The target is a Nudix hydrolase from Straboviridae, or possibly one domain of it: MEISSGIIFIKDDKILLCHATNTPYWGIPKGHIDEGETALEAALREVKEETNFTVTDPENLKDLDEHFYYNGKNMHLFLYKGPNMPDVEKCVCTSMYTKYGKTFPENDAFKWIDLKDIPKYCSKSQSKLLLKVL

The starting binder is an antibody Fv: VH: QLQLQESGPGLVKPSETLTLTCTVSGGSVSSSGSLWVWIRQPPGKGLEWIGHITWVEFTYYNPSLKSRVTVSVDTSKNQFSLKLNSVAATDTALYYCARLSNPILEKQSSIWGQGTLVTVSS VL: QSALTQPASVSGSPGQSITISCTGTSSDVEGYDYVSWYQQHPGKAPELMIYKDSKRPSGVSDRFSGSKSGNTASLTISGLQAEDEADYYCSSAYGGFEIVFGGGTKLTVL

The site combines target helix residues from Leu115 to Val133, the terminal Leu134, strand residues Ile10, Lys62, Leu64 and Leu79, and loop residues Asp13 and Lys81. At the start, CDR-H2 covers the strands and the end of the target chain, while CDR-H3, CDR-L1 and CDR-L3 meet the helices.

Binder residues are labelled VH or VL, and numbering is sequential along each chain. Every structure and outcome here is a computed prediction, not a measurement.

## Variant 1: VL 94

The binder with VL tyrosine 94 to glutamate is predicted to underperform the baseline, the best design so far, which here is the start. The tyrosine rests against target Lys116 and Pro119 and hydrogen bonds to the Lys116 backbone. The variant cannot be placed reliably, but a negative charge near that lysine seems a poor substitute for the ring. The edit is dropped.

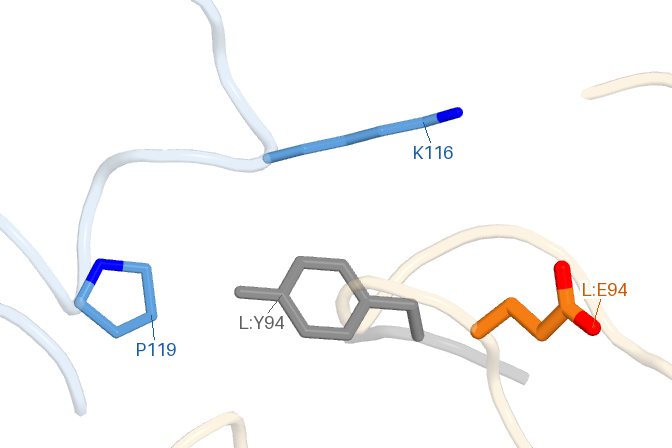
VL tyrosine 94 to glutamate, with the old side chain in gray, the new one in orange and target Lys116 and Pro119 in blue. These views use one predicted model apiece and draw its polar contacts as dashes; the text goes by what most predictions agree on, which may be fewer bonds.

## Variant 2: VH 54, VL 94 and 97

Combining VH threonine 54 to serine, VL tyrosine 94 to glycine and VL phenylalanine 97 to proline is expected to weaken binding. VH Thr54 only grazes target Leu134, whereas VL Phe97 sits among target Leu115, Lys116, Leu131 and Leu134. Removing both CDR-L3 rings plausibly costs hydrophobic contact, although the new arrangement is uncertain and no edit is isolated. The baseline stands.

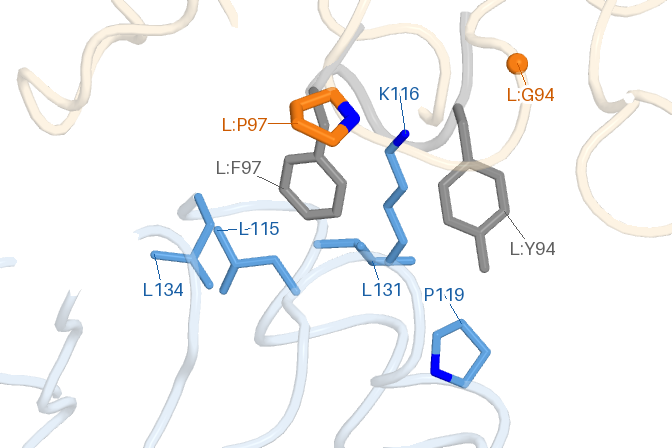
VL phenylalanine 97 to proline and tyrosine 94 to glycine, overlaid on the baseline pose near target Leu115, Lys116, Pro119 and Leu131.

## Variant 3: VH 58, VL 97 and 98

Modelling suggests that VH phenylalanine 58 to leucine, VL phenylalanine 97 to glutamate and VL glutamate 98 to glutamine together leave affinity lower than before. In the baseline, VH Phe58 touches target Ile10 and Leu115, and VL Glu98 forms a salt bridge with target Lys116. No dependable complex emerges. Placing a carboxylate among the target leucines around VL 97 is one possible cause, and none of the edits is kept.

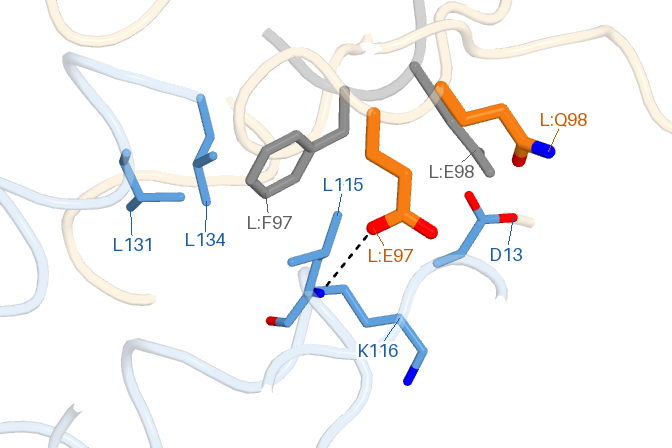
VL phenylalanine 97 to glutamate and glutamate 98 to glutamine, with target Asp13, Leu115, Lys116, Leu131 and Leu134.

## Variant 4: VH 60

If you change VH tyrosine 60 to phenylalanine, predicted binding goes up. The tyrosine hydrogen bonds to the backbone of target Leu134, while the phenylalanine lies against target Leu115 instead. A hydroxyl must shed water to enter an interface, so a nonpolar contact may be the better bargain here. This variant becomes the baseline.

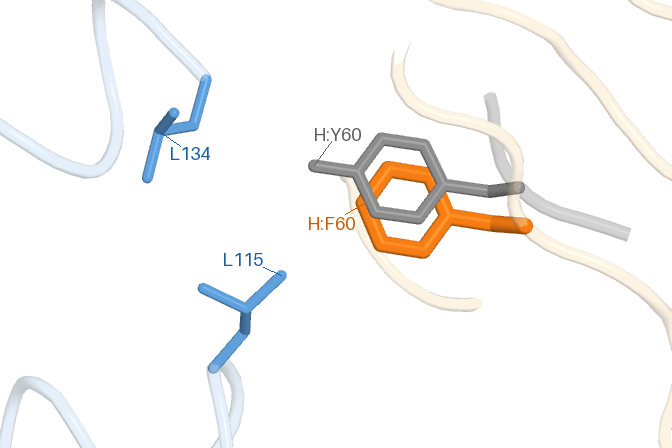
VH tyrosine 60 to phenylalanine, beside target Leu115 and Leu134.

## Variant 5: VH 104, VL 97 and 98

After VH isoleucine 104 to threonine, VL phenylalanine 97 to leucine and VL glutamate 98 to arginine, computed binding is worse than the baseline's. VH Ile104 leans on target Leu131 and Lys132, VL Phe97 on the target's leucine cluster, and VL Glu98 pairs with target Lys116. The set shrinks hydrophobic side chains and reverses a charge, but without a trustworthy structure the cause stays open. It is discarded.

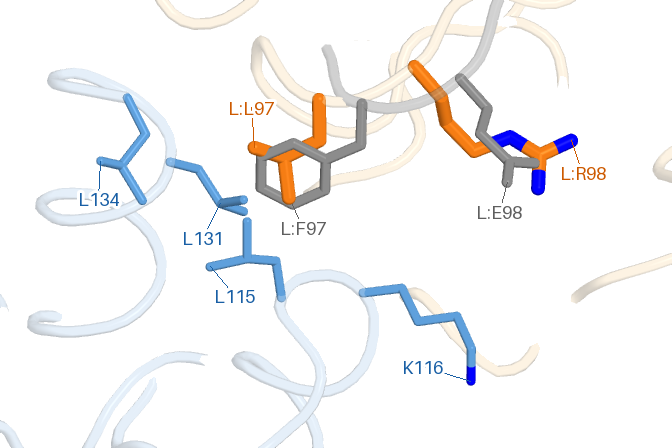
VL phenylalanine 97 to leucine and glutamate 98 to arginine, with target Leu115, Lys116, Leu131 and Leu134.

## Variant 6: VH 57, VL 93 and 94

The binder with VH glutamate 57 to lysine, VL alanine 93 to tyrosine and VL tyrosine 94 to arginine is predicted to fall far short of the baseline. Beforehand, VH Glu57 brushes target Lys81, VL Ala93 has no consistent partner, and VL Tyr94 holds target Lys116. The new contacts are unresolved. Positive charges near lysines, added bulk or the missing VL 94 ring could each contribute, and the baseline stays.

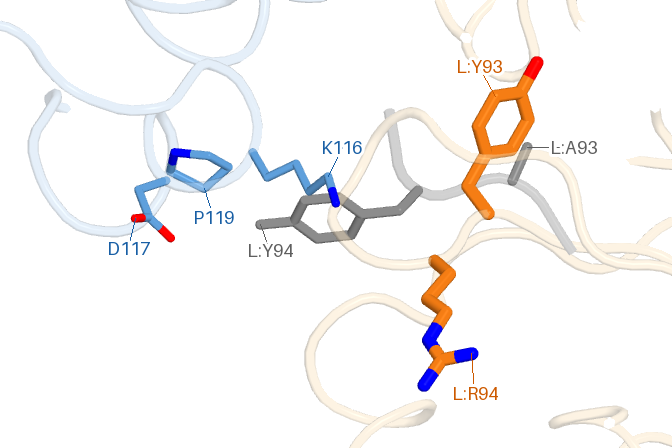
VL tyrosine 94 to arginine and alanine 93 to tyrosine, overlaid on the baseline pose near target Lys116, Asp117 and Pro119.

## Variant 7: VH 57 and 104, VL 94

Together, VH glutamate 57 to glycine, VH isoleucine 104 to tyrosine and VL tyrosine 94 to glutamate are expected to weaken binding greatly. The Fv finds no convincing position on the target. The VL edit removes the ring against target Lys116 and is unfavorable alone in variant 1, but the share of the VH edits is unknown. Nothing carries forward.

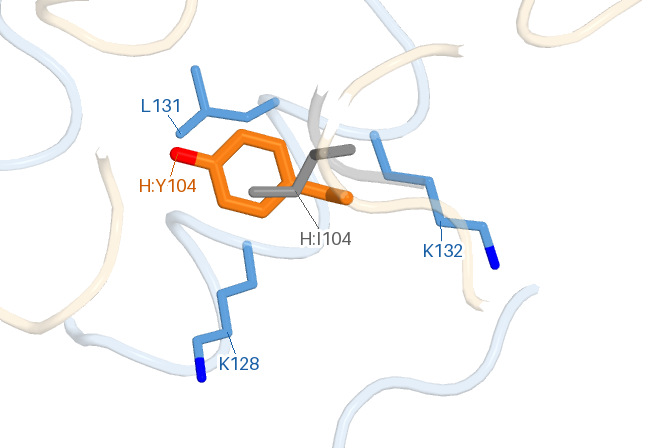
VH isoleucine 104 to tyrosine, with target Lys128, Leu131 and Lys132.

## Variant 8: VH 55

Modelling suggests that VH tryptophan 55 to phenylalanine leaves affinity far lower than before. The tryptophan only skims target Lys62, Lys132 and Val133, and the variant's placement is uncertain, so the contacts do not explain such a large loss. The larger indole may support the shape of CDR-H2. Tryptophan stays.

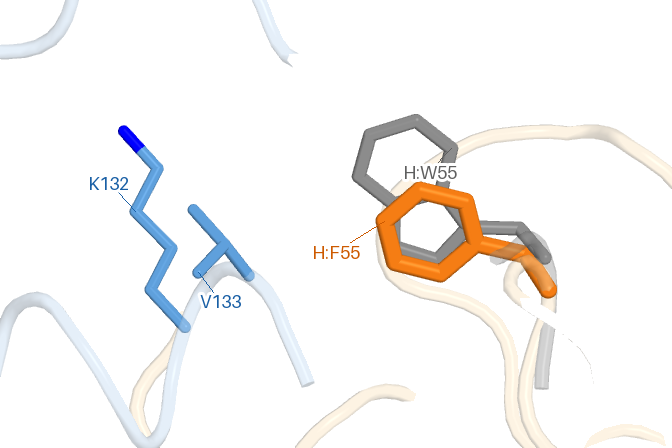
VH tryptophan 55 to phenylalanine, beside target Lys132 and Val133.

## Variant 9: VH 58

If you change VH phenylalanine 58 to leucine alone, predicted binding goes up sharply. In the current baseline the ring meets target Ile10, Leu79 and Leu134. Leucine settles against target Lys81 and Leu134, while VL Tyr32 loses target Lys128. A smaller, branched hydrophobe may fit this spot better, a benefit not apparent among the other edits and earlier background of variant 3. This is the new baseline.

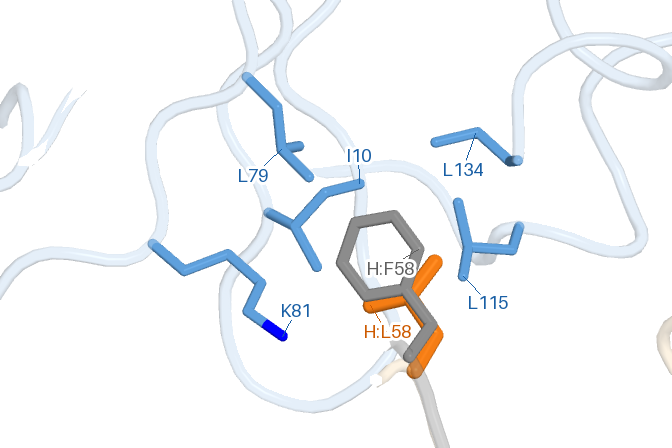
VH phenylalanine 58 to leucine, with target Ile10, Leu79, Lys81, Leu115 and Leu134.

## Variant 10: VL 94

After VL tyrosine 94 to histidine, computed binding is about on par with the baseline's. Histidine keeps both the packing against target Lys116 and the hydrogen bond to its backbone, and VL Phe97 picks up target Leu134. Another flat ring apparently does the same job. The baseline retains tyrosine.

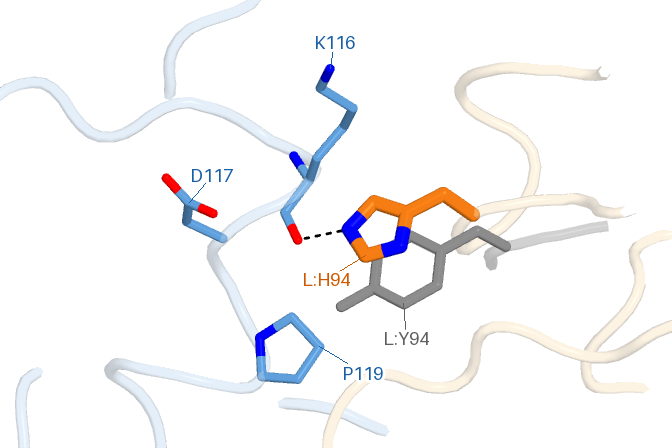
VL tyrosine 94 to histidine, with target Lys116, Asp117 and Pro119.

## Variant 11: VH 104

The binder with VH isoleucine 104 to tyrosine is predicted to outbind the baseline. Both side chains lie against target Leu131 and Lys132. Elsewhere, VL Tyr32 regains target Lys128, VH Thr54 loses a hydrogen bond to the target Leu134 backbone, and VL Phe97 leaves target Lys116. These exchanges give no clear explanation, though a broad ring may cover the helix surface more fully. The edit is kept.

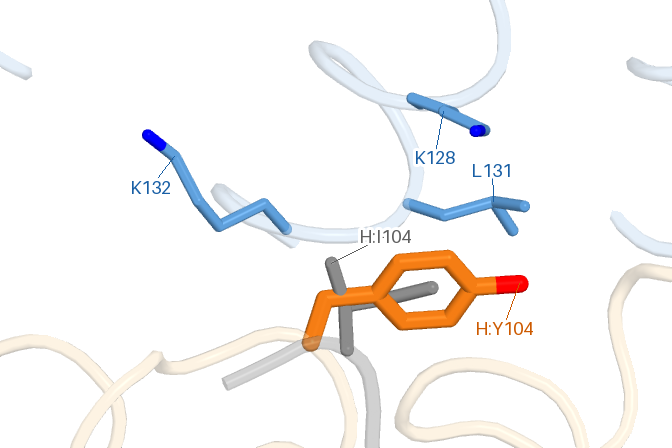
VH isoleucine 104 to tyrosine, beside target Lys128, Leu131 and Lys132.

## Variant 12: VH 57, VL 32 and 97

Combining VH glutamate 57 to arginine, VL tyrosine 32 to phenylalanine and VL phenylalanine 97 to proline is expected to weaken binding severely. In the baseline, VH Glu57 makes a backbone hydrogen bond to target Lys81, VL Tyr32 spans target Pro119, Ser127, Lys128 and Leu131, and VL Phe97 covers the leucine cluster. Proline could strip that cover and distort CDR-L3, but the complex is too uncertain to single out an edit. The set is dropped.

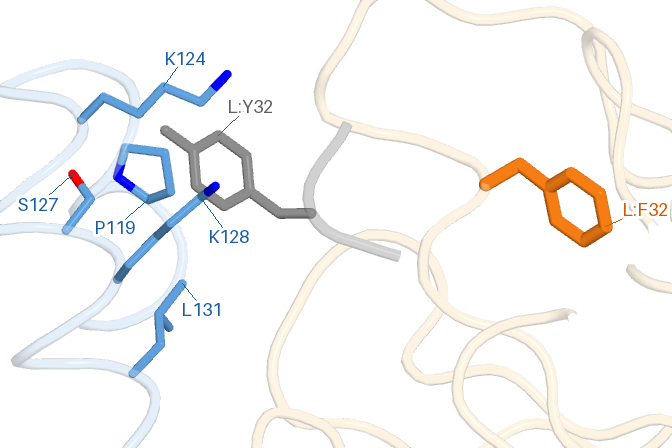
VL tyrosine 32 to phenylalanine, overlaid on the baseline pose near target Pro119, Lys124, Ser127, Lys128 and Leu131.

## Variant 13: VH 105, VL 94 and 98

Modelling suggests that VH leucine 105 to glutamine, VL tyrosine 94 to phenylalanine and VL glutamate 98 to arginine together leave affinity higher than before. VH Gln105 only brushes target Lys132, where the leucine packs. VL Phe94 stays against target Lys116, Pro119 and Leu131 without the tyrosine's hydrogen bond, so that bond appears dispensable. Neither VL Glu98 nor VL Arg98 has a stable target partner here, and VL Phe97 gains target Ile118. The credit cannot be divided, and all three edits enter the baseline.

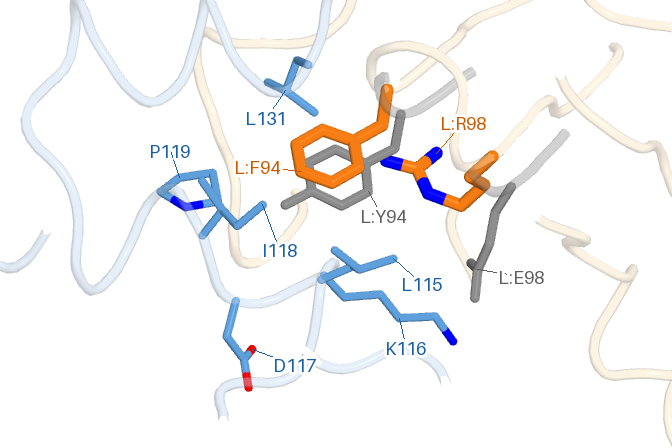
VL tyrosine 94 to phenylalanine and glutamate 98 to arginine, with target Leu115 through Pro119 and Leu131.

## Variant 14: VH 56, 104 and 105

If you change VH valine 56 to isoleucine, VH tyrosine 104 to isoleucine and VH glutamine 105 to lysine, predicted binding goes down steeply. VH 56 trades target Leu79 and a backbone hydrogen bond to Lys81 for Leu64 and Val133. VH 104 keeps target Leu131 but loses Lys128 and Lys132, and VH 105 loses its faint contact.

Nearby, VH Thr54 and VH Trp55 lose packing, although VH Leu58 gains target Leu79 and VH Lys66 forms a salt bridge with target Asp13. A displaced CDR-H2 and thinner CDR-H3 coverage may both matter. The baseline is unchanged.

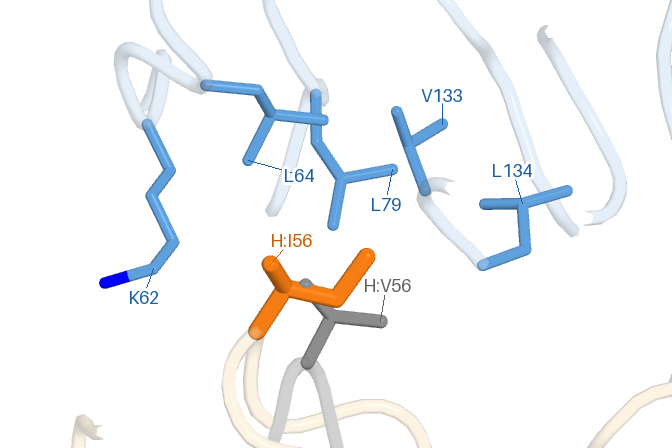
VH valine 56 to isoleucine, with target Lys62, Leu64, Leu79, Val133 and Leu134.

## Variant 15: VL 94

After VL phenylalanine 94 to methionine, computed binding is worse than the baseline's. The ring's contacts with target Lys116, Pro119 and Leu131 disappear with no steady replacement, and VH Thr54 loses target Leu134. Methionine is nonpolar but flexible, which suggests that this position needs a flat, rigid shape more than hydrophobicity alone. Phenylalanine stays.

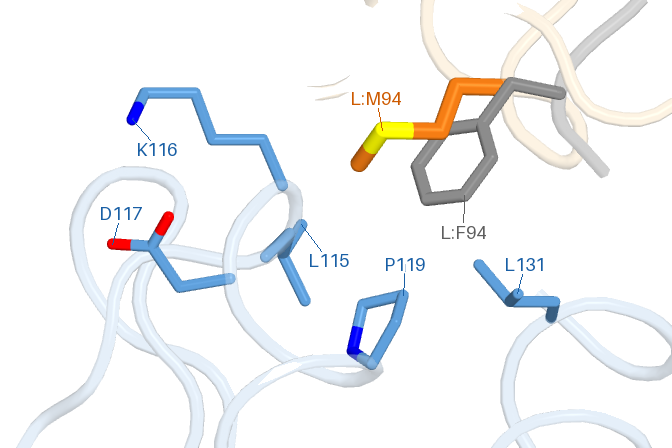
VL phenylalanine 94 to methionine, with target Leu115, Lys116, Asp117, Pro119 and Leu131.

## Variant 16: VL 32

The binder with VL tyrosine 32 to arginine is predicted to underperform the baseline. Tyrosine lies across target Pro119, Lys124, Ser127, Lys128 and Leu131, whereas arginine just reaches target Lys120, perhaps repelled by the lysines. In CDR-H2, VH Thr54 and VH Val56 lose target Leu134, and VH Glu57 loses its bond to target Lys81. A salt bridge from VH Lys66 to target Asp13 appears but seemingly does not compensate. The edit is discarded.

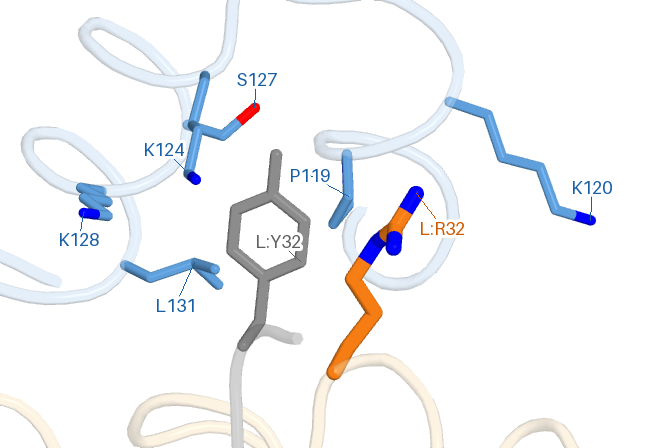
VL tyrosine 32 to arginine, with target Pro119, Lys120, Lys124, Ser127, Lys128 and Leu131.

## Variant 17: VH 58

Changing VH leucine 58 to glycine is expected to weaken binding greatly. In this baseline, leucine nestles against target Ile10 and Leu134. The variant yields no reliable structure, but glycine presumably leaves a gap and loosens the loop. Read with variant 9, this points to a preference for a medium-sized hydrophobe. Leucine stays.

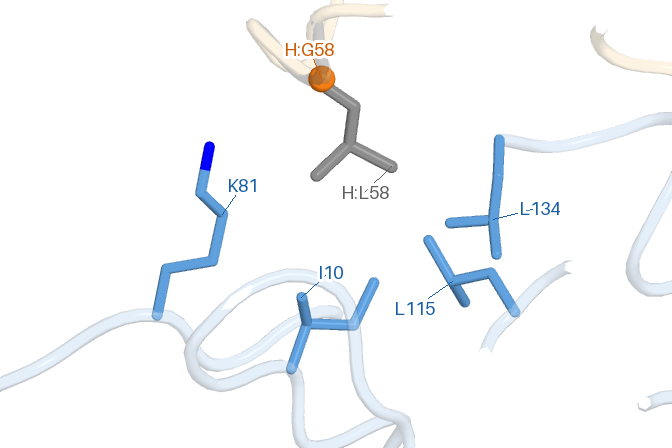
VH leucine 58 to glycine, overlaid on the baseline pose near target Ile10, Lys81, Leu115 and Leu134.

## Resulting design and target preferences

The best design overall is variant 13: VH: QLQLQESGPGLVKPSETLTLTCTVSGGSVSSSGSLWVWIRQPPGKGLEWIGHITWVELTFYNPSLKSRVTVSVDTSKNQFSLKLNSVAATDTALYYCARLSNPYQEKQSSIWGQGTLVTVSS VL: QSALTQPASVSGSPGQSITISCTGTSSDVEGYDYVSWYQQHPGKAPELMIYKDSKRPSGVSDRFSGSKSGNTASLTISGLQAEDEADYYCSSAFGGFRIVFGGGTKLTVL

It differs from the start by VH Leu58, Phe60, Tyr104 and Gln105, and VL Phe94 and Arg98. Its predicted binding is far better than the start's, and its interface is modelled with confidence.

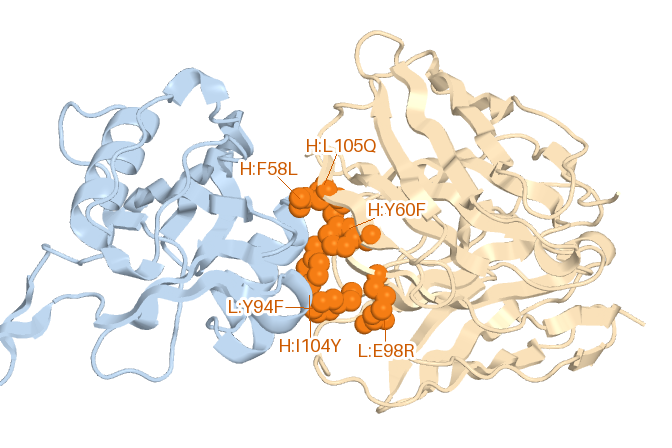
The whole final complex, with the target in pale blue, the binder in pale orange and side chains that differ from the start as orange spheres.

The predictions favor well-fitted nonpolar contact across a hydrophobic patch bordered by lysines. In CDR-H2, that means leucine at VH 58 against target Ile10 and Leu134, phenylalanine at VH 60 against target Leu115, and tryptophan at VH 55, which in the final design rests on target Lys62 and Leu64. Hydrogen bonds involving backbone atoms link VH Val56 and Glu57 to target Lys81, and VH Asn102 to target Leu131 and Lys132.

Along the helices, the predictions favor rings around target Leu131: tyrosine at VH 104 and VL 32, and an aromatic side chain at VL 94. Phenylalanine at VL 97 also looks worth keeping, although it is only ever replaced alongside other edits. They disfavor swapping these rings for charged or flexible side chains, shrinking VH Trp55, and leaving VH 58 without a side chain.